User: The target is the ESAT-6-like protein from Parenemella sanctibonifatiensis.

Target sequence: MGQASVERAEMQKAAGEIQTTAENIHKIQNDLNGQINALIGSGWVGNAATKFYQKYNEFDQQFVVVKKELDGIYEKMTQSQLNYTNIEDENDQQANSLDAALNG

Starting minibinder: DDDDDLDSLLELILRLLRDMLRMIKRIKAAYLGKLMLDDDDDDLRKALKFIEKILEDVLDDLKEVLEERKDDD

Predicted starting complex, target first:
Amino acid sequence: MGQASVERAEMQKAAGEIQTTAENIHKIQNDLNGQINALIGSGWVGNAATKFYQKYNEFDQQFVVVKKELDGIYEKMTQSQLNYTNIEDENDQQANSLDAALNG
Amino acid sequence: DDDDDLDSLLELILRLLRDMLRMIKRIKAAYLGKLMLDDDDDDLRKALKFIEKILEDVLDDLKEVLEERKDDD
């Protein structure tokens, strides 16, 4: 196994950590949204509440950007893993796979 | 009863925001330290930095609210 196999293993590990962290971030965001709705329903008001809701809204808006960018990075890393695997498998398999798809 | 519910909600939200900040820092460390590939990633870098600052500010404000509510007890 050459240098390409070592680099693929390192990319796969990094992609897995980003995927796991992104999944945790998504779960936390879902929990946060539910608790924010409960907090609003609790009737918490005042200057501190107003500042908190304003800052949370800013976080939520910017968090949409982070989620979108993380999804894009994960797709790029996942596609790179597929490309490396396909290249290493076999040139003959790739040609035969194209013939199989055309023939049915 | 309602005050206890409010304090419990604020405590839970504080914990969730702290966990979120921890996850944002993990993404920064993993991505910016090892997988930073292009100038196109500048939007992610800016967003992560901005969110980290917002989360720190929100956490500080929320901790002060909870501390003052506990002291009133």
């Amino acid at each position: 196994m050459g240098q390409a196999s070592v680099e693929r293993a390192e990319m796969q590990k990094a992609a897995g950590e980003i995927q796991t962290t992104a999944e945790n971030i998504h779960k936390i965001q879902n929990d946060l949204n539910g608790q924010i709705n409960a907090l609003i329903g609790s009737g918490w008001v005042g200057n501190a509440a107003t500042k908190f809701y304003q800052k949370y809204n800013e976080f939520d808006q910017q968090f949409v950007v982070v989620k979108k960018e993380l999804d894009g990075i994960y797709e790029k890393m996942t596609q790179s893993q597929l490309n490396y695997t396909n290249i290493e498998d076999e040139n003959d398999q790739q040609a035969n796979s194209l013939d199989a798809a055309l023939n049915g | 009863d309602d005050d206890d519910d409010l304090d419990s909600l604020l405590e839970l939200i504080l914990r969730l925001l702290r966990d979120m900040l921890r996850m944002i820092k993990r993404i920064k460390a993993a991505y910016l330290g090892k997988l930073m590939l292009d100038d196109d990633d500048d939007d992610l870098r800016k967003a992560l930095k901005f969110i980290e600052k917002i989360l720190e500010d929100v956490l500080d404000d929320l901790k002060e609210v909870l501390e003052e509510r506990k002291d009133d007890d």

All structures and binding changes here come from computer prediction, not from lab measurement.

Would ordering Asp19 to Asn, Ala47 to Pro, Phe50 to Leu and Val58 to Ala give me a better binder than I have now?

Advisor: No, a worse one is predicted, so the starting design remains the incumbent. The edited positions keep similar contacts, with the binder's Ala58 still against target Phe52 and Lys55, but its Met20 loses target Gln29 and Phe63. Proline may strain the second helix, though no edit is tested alone.

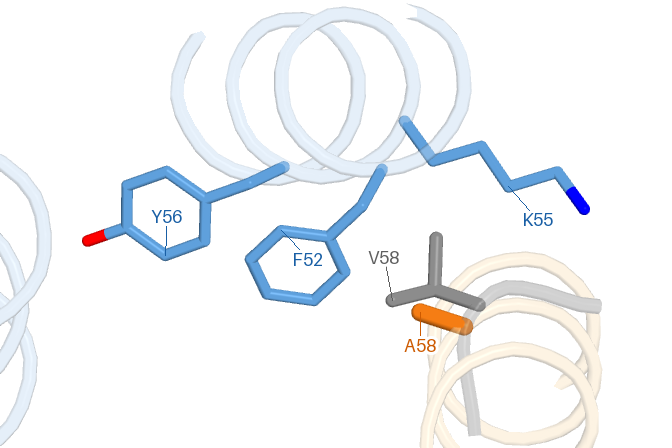
Binder Val58 to Ala near target Phe52, Lys55 and Tyr56, with the old side chain gray, the new one orange and target residues blue. Here and below, any dashes link polar atoms that lie close in one sampled model; a bond that most other predictions lack is treated as absent in the text.

User: For Ile13 to Tyr with Met23 to Phe, which way does binding move, if at all?

Advisor: Sharply downward in the prediction, with no reliable placement of the binder. Its Ile13 normally nestles among target Gln35, Ile36, Leu39 and Phe52, and its Met23 meets target Thr21 and Ile25. Aromatic rings may be too bulky at either spot.

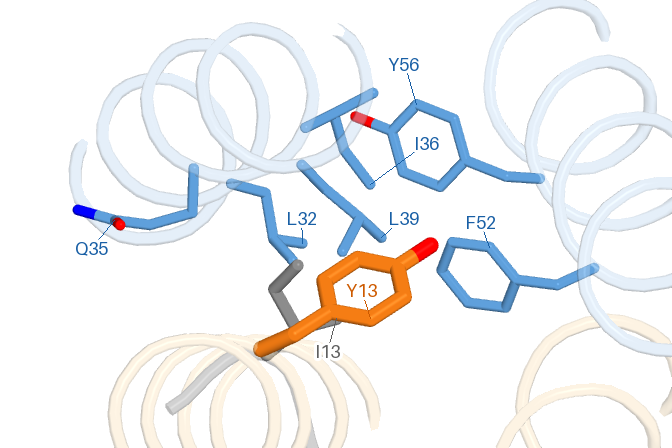
Binder Ile13 to Tyr, laid onto the incumbent's pose, near target Gln35, Ile36, Leu39 and Phe52.

User: Would Ile24 to Asn with Leu44 to Lys hurt how this binder sticks?

Advisor: Yes, it's predicted to hurt badly, leaving the binding position uncertain. The incumbent's Leu44 rests against target Val66, Glu69 and Ile73, while its Ile24 only grazes target Ile25. Polar replacements probably suit these largely greasy surroundings poorly.

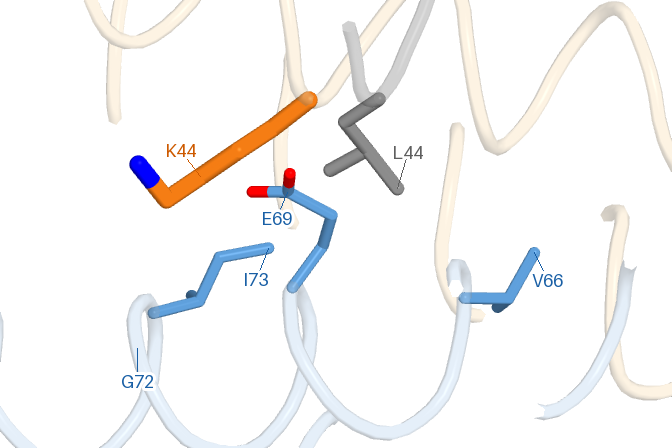
Binder Leu44 to Lys near target Val66, Glu69 and Ile73.

User: How does binding shift, if at all, with Leu6 to Ile and Leu9 to Phe?

Advisor: It hardly shifts in the model, so the incumbent stays. The binder's Ile6 keeps target Trp44 and adds Leu39, while its Phe9 keeps target Ala38 and Leu39 and adds Ser42. This end seems to accept other hydrophobic shapes without rewarding the extra contact.

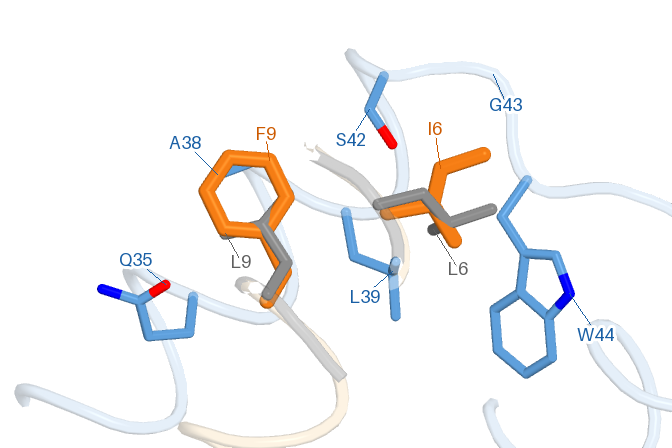
Binder Leu6 to Ile and Leu9 to Phe near target Ala38, Leu39, Ser42 and Trp44.

User: With Leu35 to Phe and Leu48 to Ile, is binding tightened or loosened?

Advisor: Seemingly neither, by prediction. Binder position 35 keeps target Ala14 but trades Ile18 and Met77 for Met11, and position 48 lets go of target Val66. The lost contacts appear dispensable or compensated.

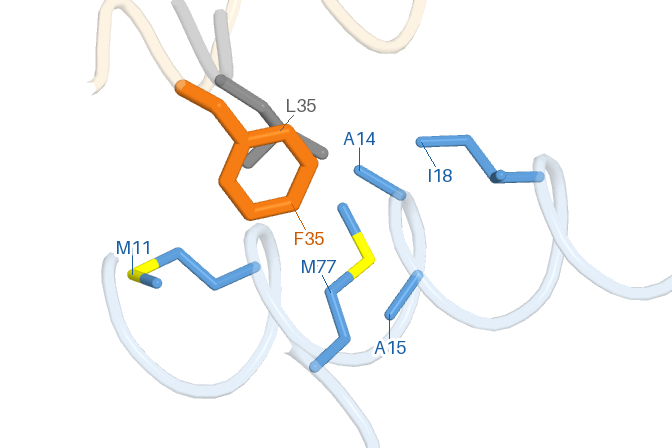
Binder Leu35 to Phe near target Met11, Ala14, Ile18 and Met77.

User: Is Tyr31 to Arg with Leu35 to Phe better, worse or the same as the incumbent?

Advisor: About the same, as computed. The binder's Phe35 again meets target Met11 and Ala14. Its Arg31 finds no lasting partner where tyrosine touched target Ile73, suggesting that this contact contributes little.

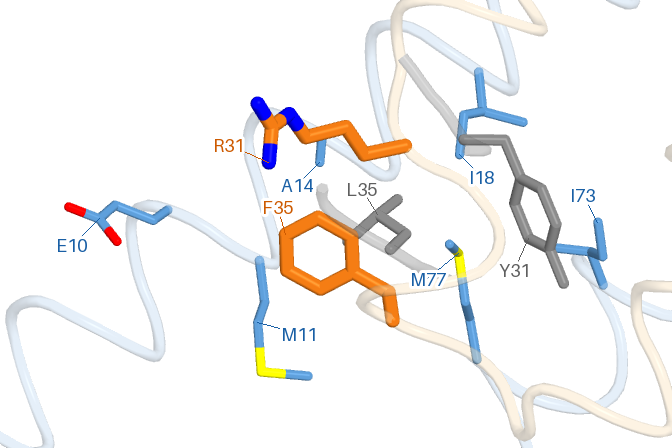
Binder Tyr31 to Arg and Leu35 to Phe near target Met11, Ala14, Ile18 and Ile73.

User: Would Ile27 to Tyr, Tyr31 to Trp, Leu44 to Tyr and Ile51 to Tyr give me a better binder?

Advisor: No, a much worse one is expected, with no trustworthy docking. The incumbent's Ile27 fits against target Ile18, Thr21 and Leu70, and its Ile51 against target Phe59, Gln62, Phe63 and Val66. Enlarging these along with positions 31 and 44 probably overfills the interface.

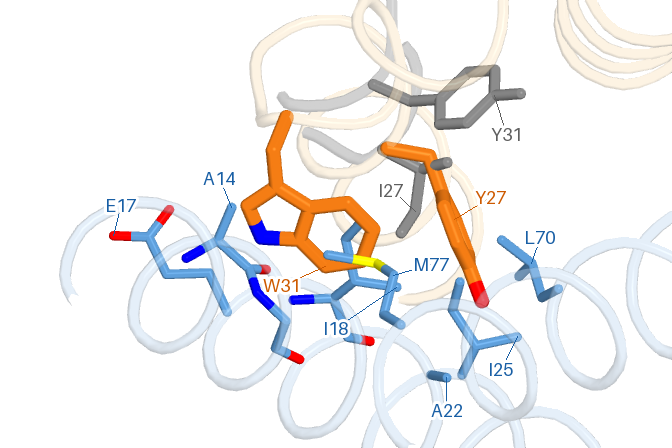
Binder Ile27 to Tyr and Tyr31 to Trp, laid onto the incumbent's pose, near target Ile18, Ala22, Leu70 and Met77.

User: Which direction does binding take with Leu6 to Ser, Leu16 to Ile, Ile24 to Val and Tyr31 to Asn?

Advisor: Steeply downward, the model says, and it cannot settle on a complex. Serine and asparagine remove the large side chains that meet target Trp44 and Ile73. Branching close to the backbone may also disturb binder position 16 beside target Ile28, Asp31 and Leu32. These effects cannot be separated.

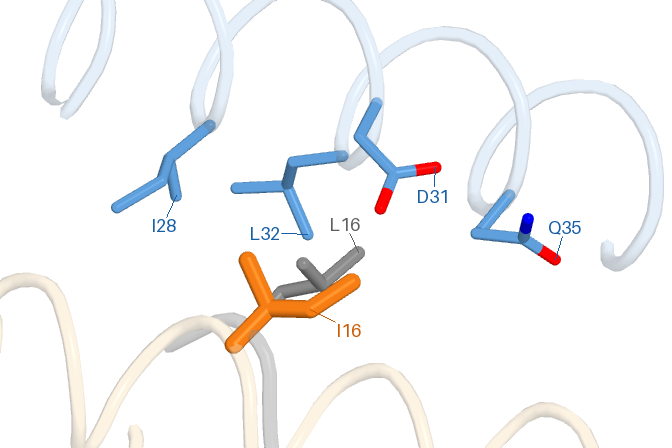
Binder Leu16 to Ile near target Ile28, Asp31, Leu32 and Gln35.

User: Would Leu10 to Val with Leu17 to Glu hurt binding?

Advisor: Yes, severe harm is predicted, and the arrangement becomes unclear. The incumbent's Leu10 covers target Leu39 and Trp44, and its Leu17 touches target Leu32. Valine has less reach, and glutamate would likely bury a charge against a hydrophobic surface.

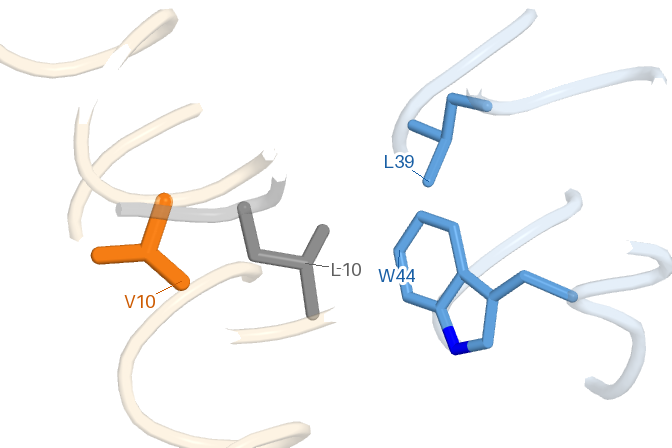
Binder Leu10 to Val, laid onto the incumbent's pose, near target Leu39 and Trp44.

User: Does binding shift with Ile13 to Leu and Leu48 to Arg?

Advisor: It shifts far downward in the prediction, with no dependable fit. Leucine changes the shape offered to target Ile36, Leu39 and Phe52, while arginine puts a charge where the binder's Leu48 met target Val66. That contact was lost harmlessly earlier, so the charge or the reshaping is the likelier problem.

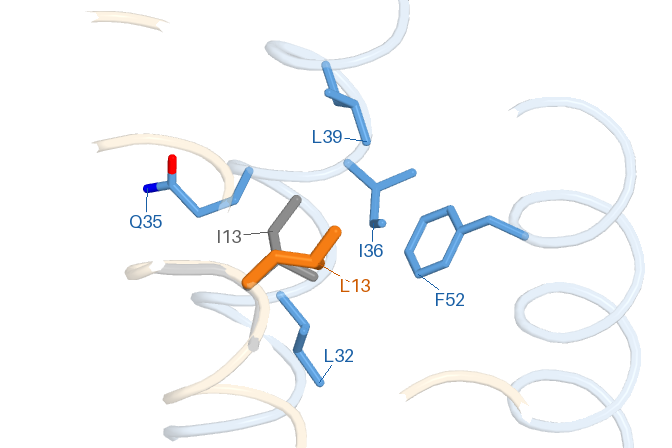
Binder Ile13 to Leu, laid onto the incumbent's pose, near target Ile36, Leu39 and Phe52.

User: Do Leu16 to Tyr, Met20 to Asp, Ile27 to Val and Leu55 to Met tighten or loosen binding?

Advisor: They loosen it, by the look of the model. Binder Met20 spans target Ile25, Ile28, Gln29, Phe59 and Phe63, whereas aspartate retains only Ile28. The binder's Val27 loses target Ile18, its Tyr16 adds target Gln35, and its Met55 keeps target Phe59. Thinner hydrophobic packing is a plausible cause.

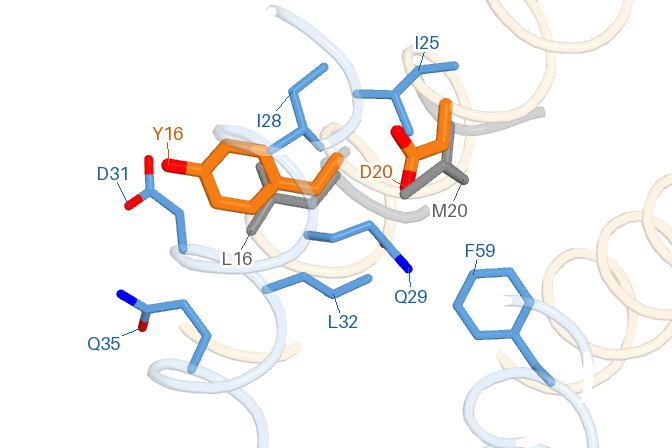
Binder Met20 to Asp and Leu16 to Tyr near target Ile25, Ile28, Gln35 and Phe59.

User: Is Leu16 to Ile with Ala47 to Phe better, worse or the same?

Advisor: Worse, as predicted. Binder position 16 gives up target Ile28 and Asp31 and gains Gln35, while the new Phe47 leans on target Val65 and Glu69. The binder's Ile13 and Met20 lose target Phe52 and Phe59 respectively, which may outweigh those gains.

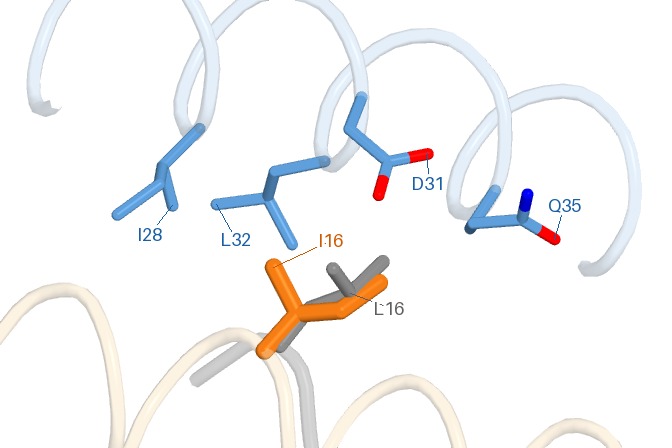
Binder Leu16 to Ile near target Ile28, Asp31, Leu32 and Gln35.

User: Would ordering Leu10 to Gln with Ile54 to Val get me a better binder?

Advisor: No, the prediction is a worse one. The binder's Gln10 keeps target Leu39 but loses Trp44, and its shorter Val54 keeps target Phe59 but loses Glu58. Its Val58 also slips off target Phe52. Reduced cover of the target's aromatic rings may explain the decline.

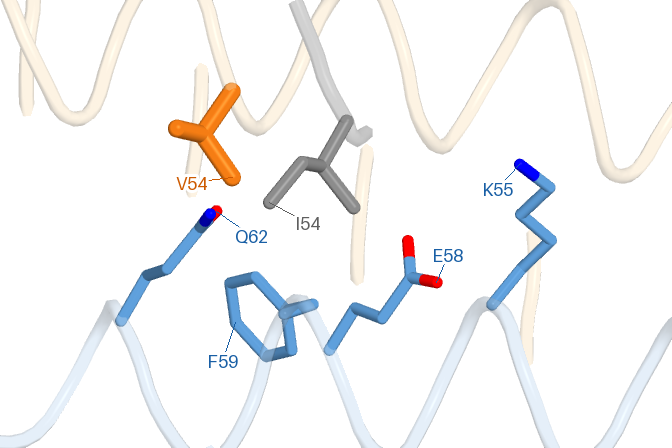
Binder Ile54 to Val near target Lys55, Glu58, Phe59 and Gln62.

User: For Leu10 to Ser with Ile24 to Lys, what is the direction of any change?

Advisor: Strongly downward, as modelled, with the binder's placement unresolved. Serine is probably too small and polar to cover target Leu39 and Trp44, and lysine brings a charge near target Ile25.

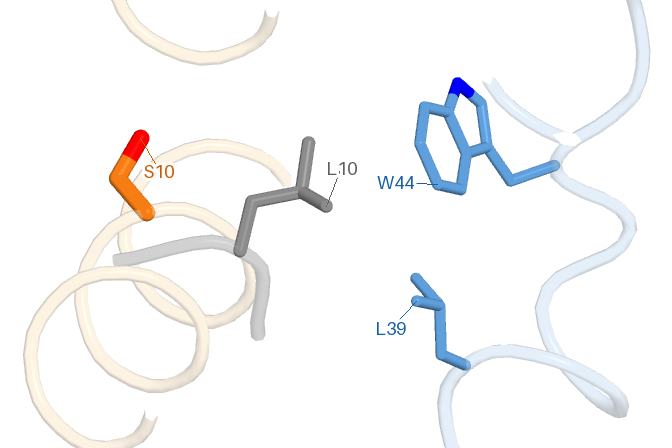
Binder Leu10 to Ser, laid onto the incumbent's pose, near target Leu39 and Trp44.

User: Would Leu9 to Asn with Leu16 to Gln hurt binding?

Advisor: No, it's predicted to help, and this design becomes the incumbent. The binder's Asn9 leaves target Ala38 and only brushes Leu39. Its Gln16 gives up target Ile28 and Asp31, keeps Leu32 and hydrogen-bonds to Gln35. Its Leu17 now also reaches target Phe52 and Tyr56. The polar pairing and deeper seating may both help, though neither edit is isolated.

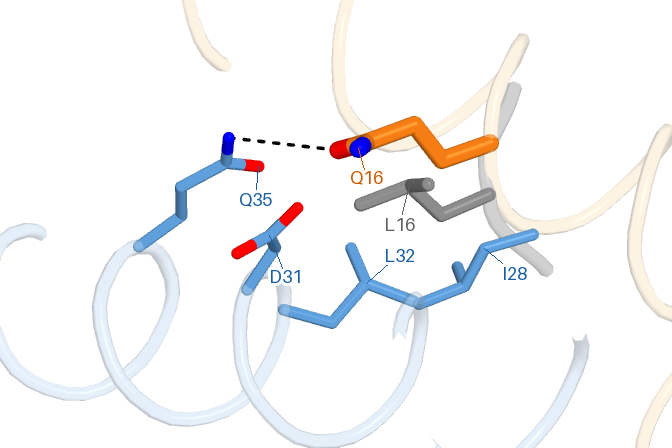
Binder Leu16 to Gln near target Ile28, Asp31, Leu32 and Gln35.

User: From there, how does binding shift with Leu17 to Tyr and Met20 to Tyr?

Advisor: It shifts a long way downward in the model, and no convincing complex forms. The incumbent's Leu17 sits among target Leu32, Phe52 and Tyr56, and its Met20 among target Ile25, Ile28, Leu32 and Phe59. Such enclosed sites likely lack room for tyrosines.

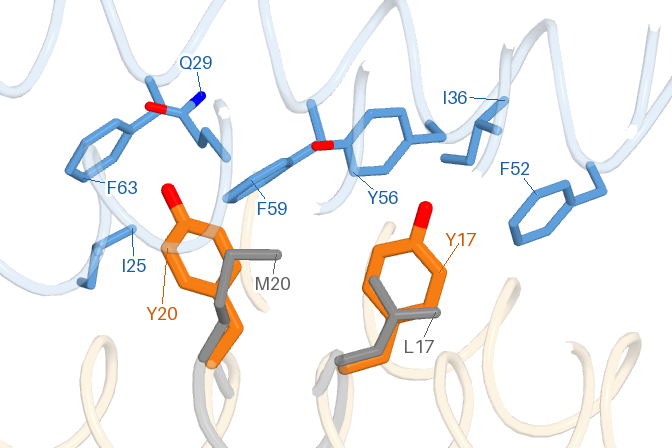
Binder Leu17 to Tyr and Met20 to Tyr, laid onto the incumbent's pose, near target Ile25, Phe52, Tyr56 and Phe59.

User: With Ile13 to Pro, Met20 to Leu, Ile27 to Leu and Leu62 to Tyr, is binding tightened or loosened?

Advisor: Greatly loosened, by prediction, with the pose in doubt. Proline may kink the first helix where it meets target Leu39 and Phe52. The leucines reshape well-packed positions, and tyrosine adds bulk near target Trp44, so the cause remains open.

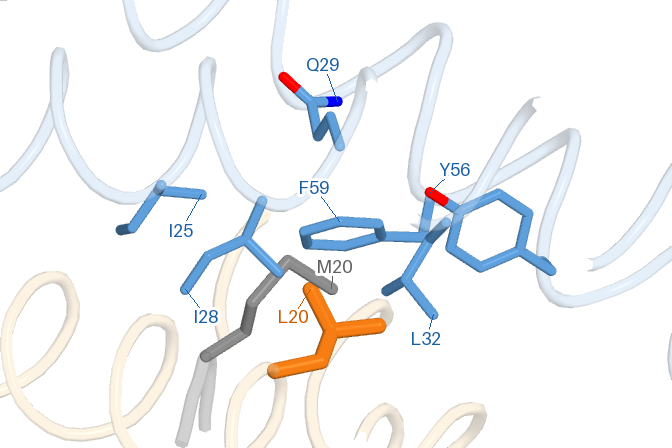
Binder Met20 to Leu, laid onto the incumbent's pose, near target Ile25, Ile28, Leu32 and Phe59.

User: Is Leu6 to Ile, Ile54 to Leu, Leu55 to Val and Val58 to Ile better, worse or the same as the incumbent?

Advisor: Better, as computed, making it the new incumbent. The binder's Ile6 adds target Leu39 and Ser42 to Trp44, and its Leu54 adds target Lys55 to Glu58 and Phe59. Its Val55 keeps target Phe59, and its Ile58 keeps target Phe52 and Lys55. These modest hydrophobic changes probably refine the fit, but none earns individual credit.

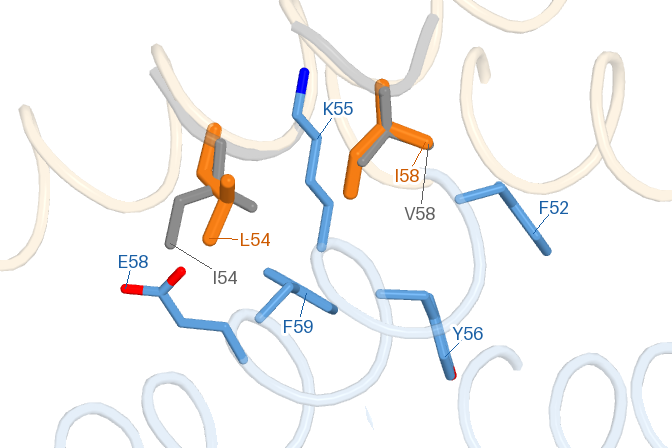
Binder Val58 to Ile and Ile54 to Leu near target Phe52, Lys55, Glu58 and Phe59.

User: Which design is best overall, and what does this target want?

Advisor: That last one, which also carries Asn9 and Gln16. It has a confidently modelled interface and is predicted to bind far better than the start.

Final sequence: DDDDDIDSNLELILRQLRDMLRMIKRIKAAYLGKLMLDDDDDDLRKALKFIEKLVEDILDDLKEVLEERKDDD

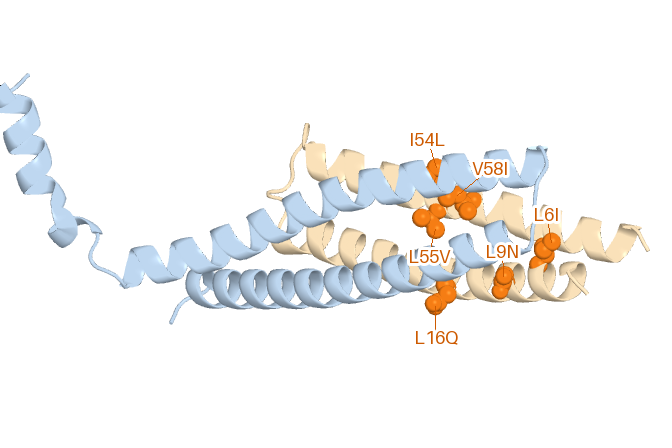
The final complex, with the target pale blue, the binder pale orange and side chains that differ from the start as orange spheres.

The predictions favor medium-sized, nonaromatic hydrophobic side chains along both binder helices. On the first, Ile6 and Leu10 cover target Leu39 and Trp44, Ile13 and Leu17 meet the patch around target Leu32, Phe52 and Tyr56, Met20 bridges target Ile25 and Phe59, and Ile27 fits target Ile18 and Leu70. On the second, Leu44 meets target Leu70, while Ile51, Leu54, Val55 and Ile58 line the surface around target Phe52, Phe59 and Phe63.

Polar residues are accepted at binder positions 9 and 16, although the Gln16 hydrogen bond is not seen in the final model. The binder's Lys34 forms a salt bridge with target Glu10, and its Asp61 with target Lys51 and Lys55. Binder positions 31 and 35 tolerate some variation.

Since edits always come in groups, the warnings are inferences. The predictions favor avoiding proline within the helices, aromatic bulk at binder positions 13, 17, 20, 27 and 51, and polar or charged side chains at 10, 17, 20, 24, 44 and 48.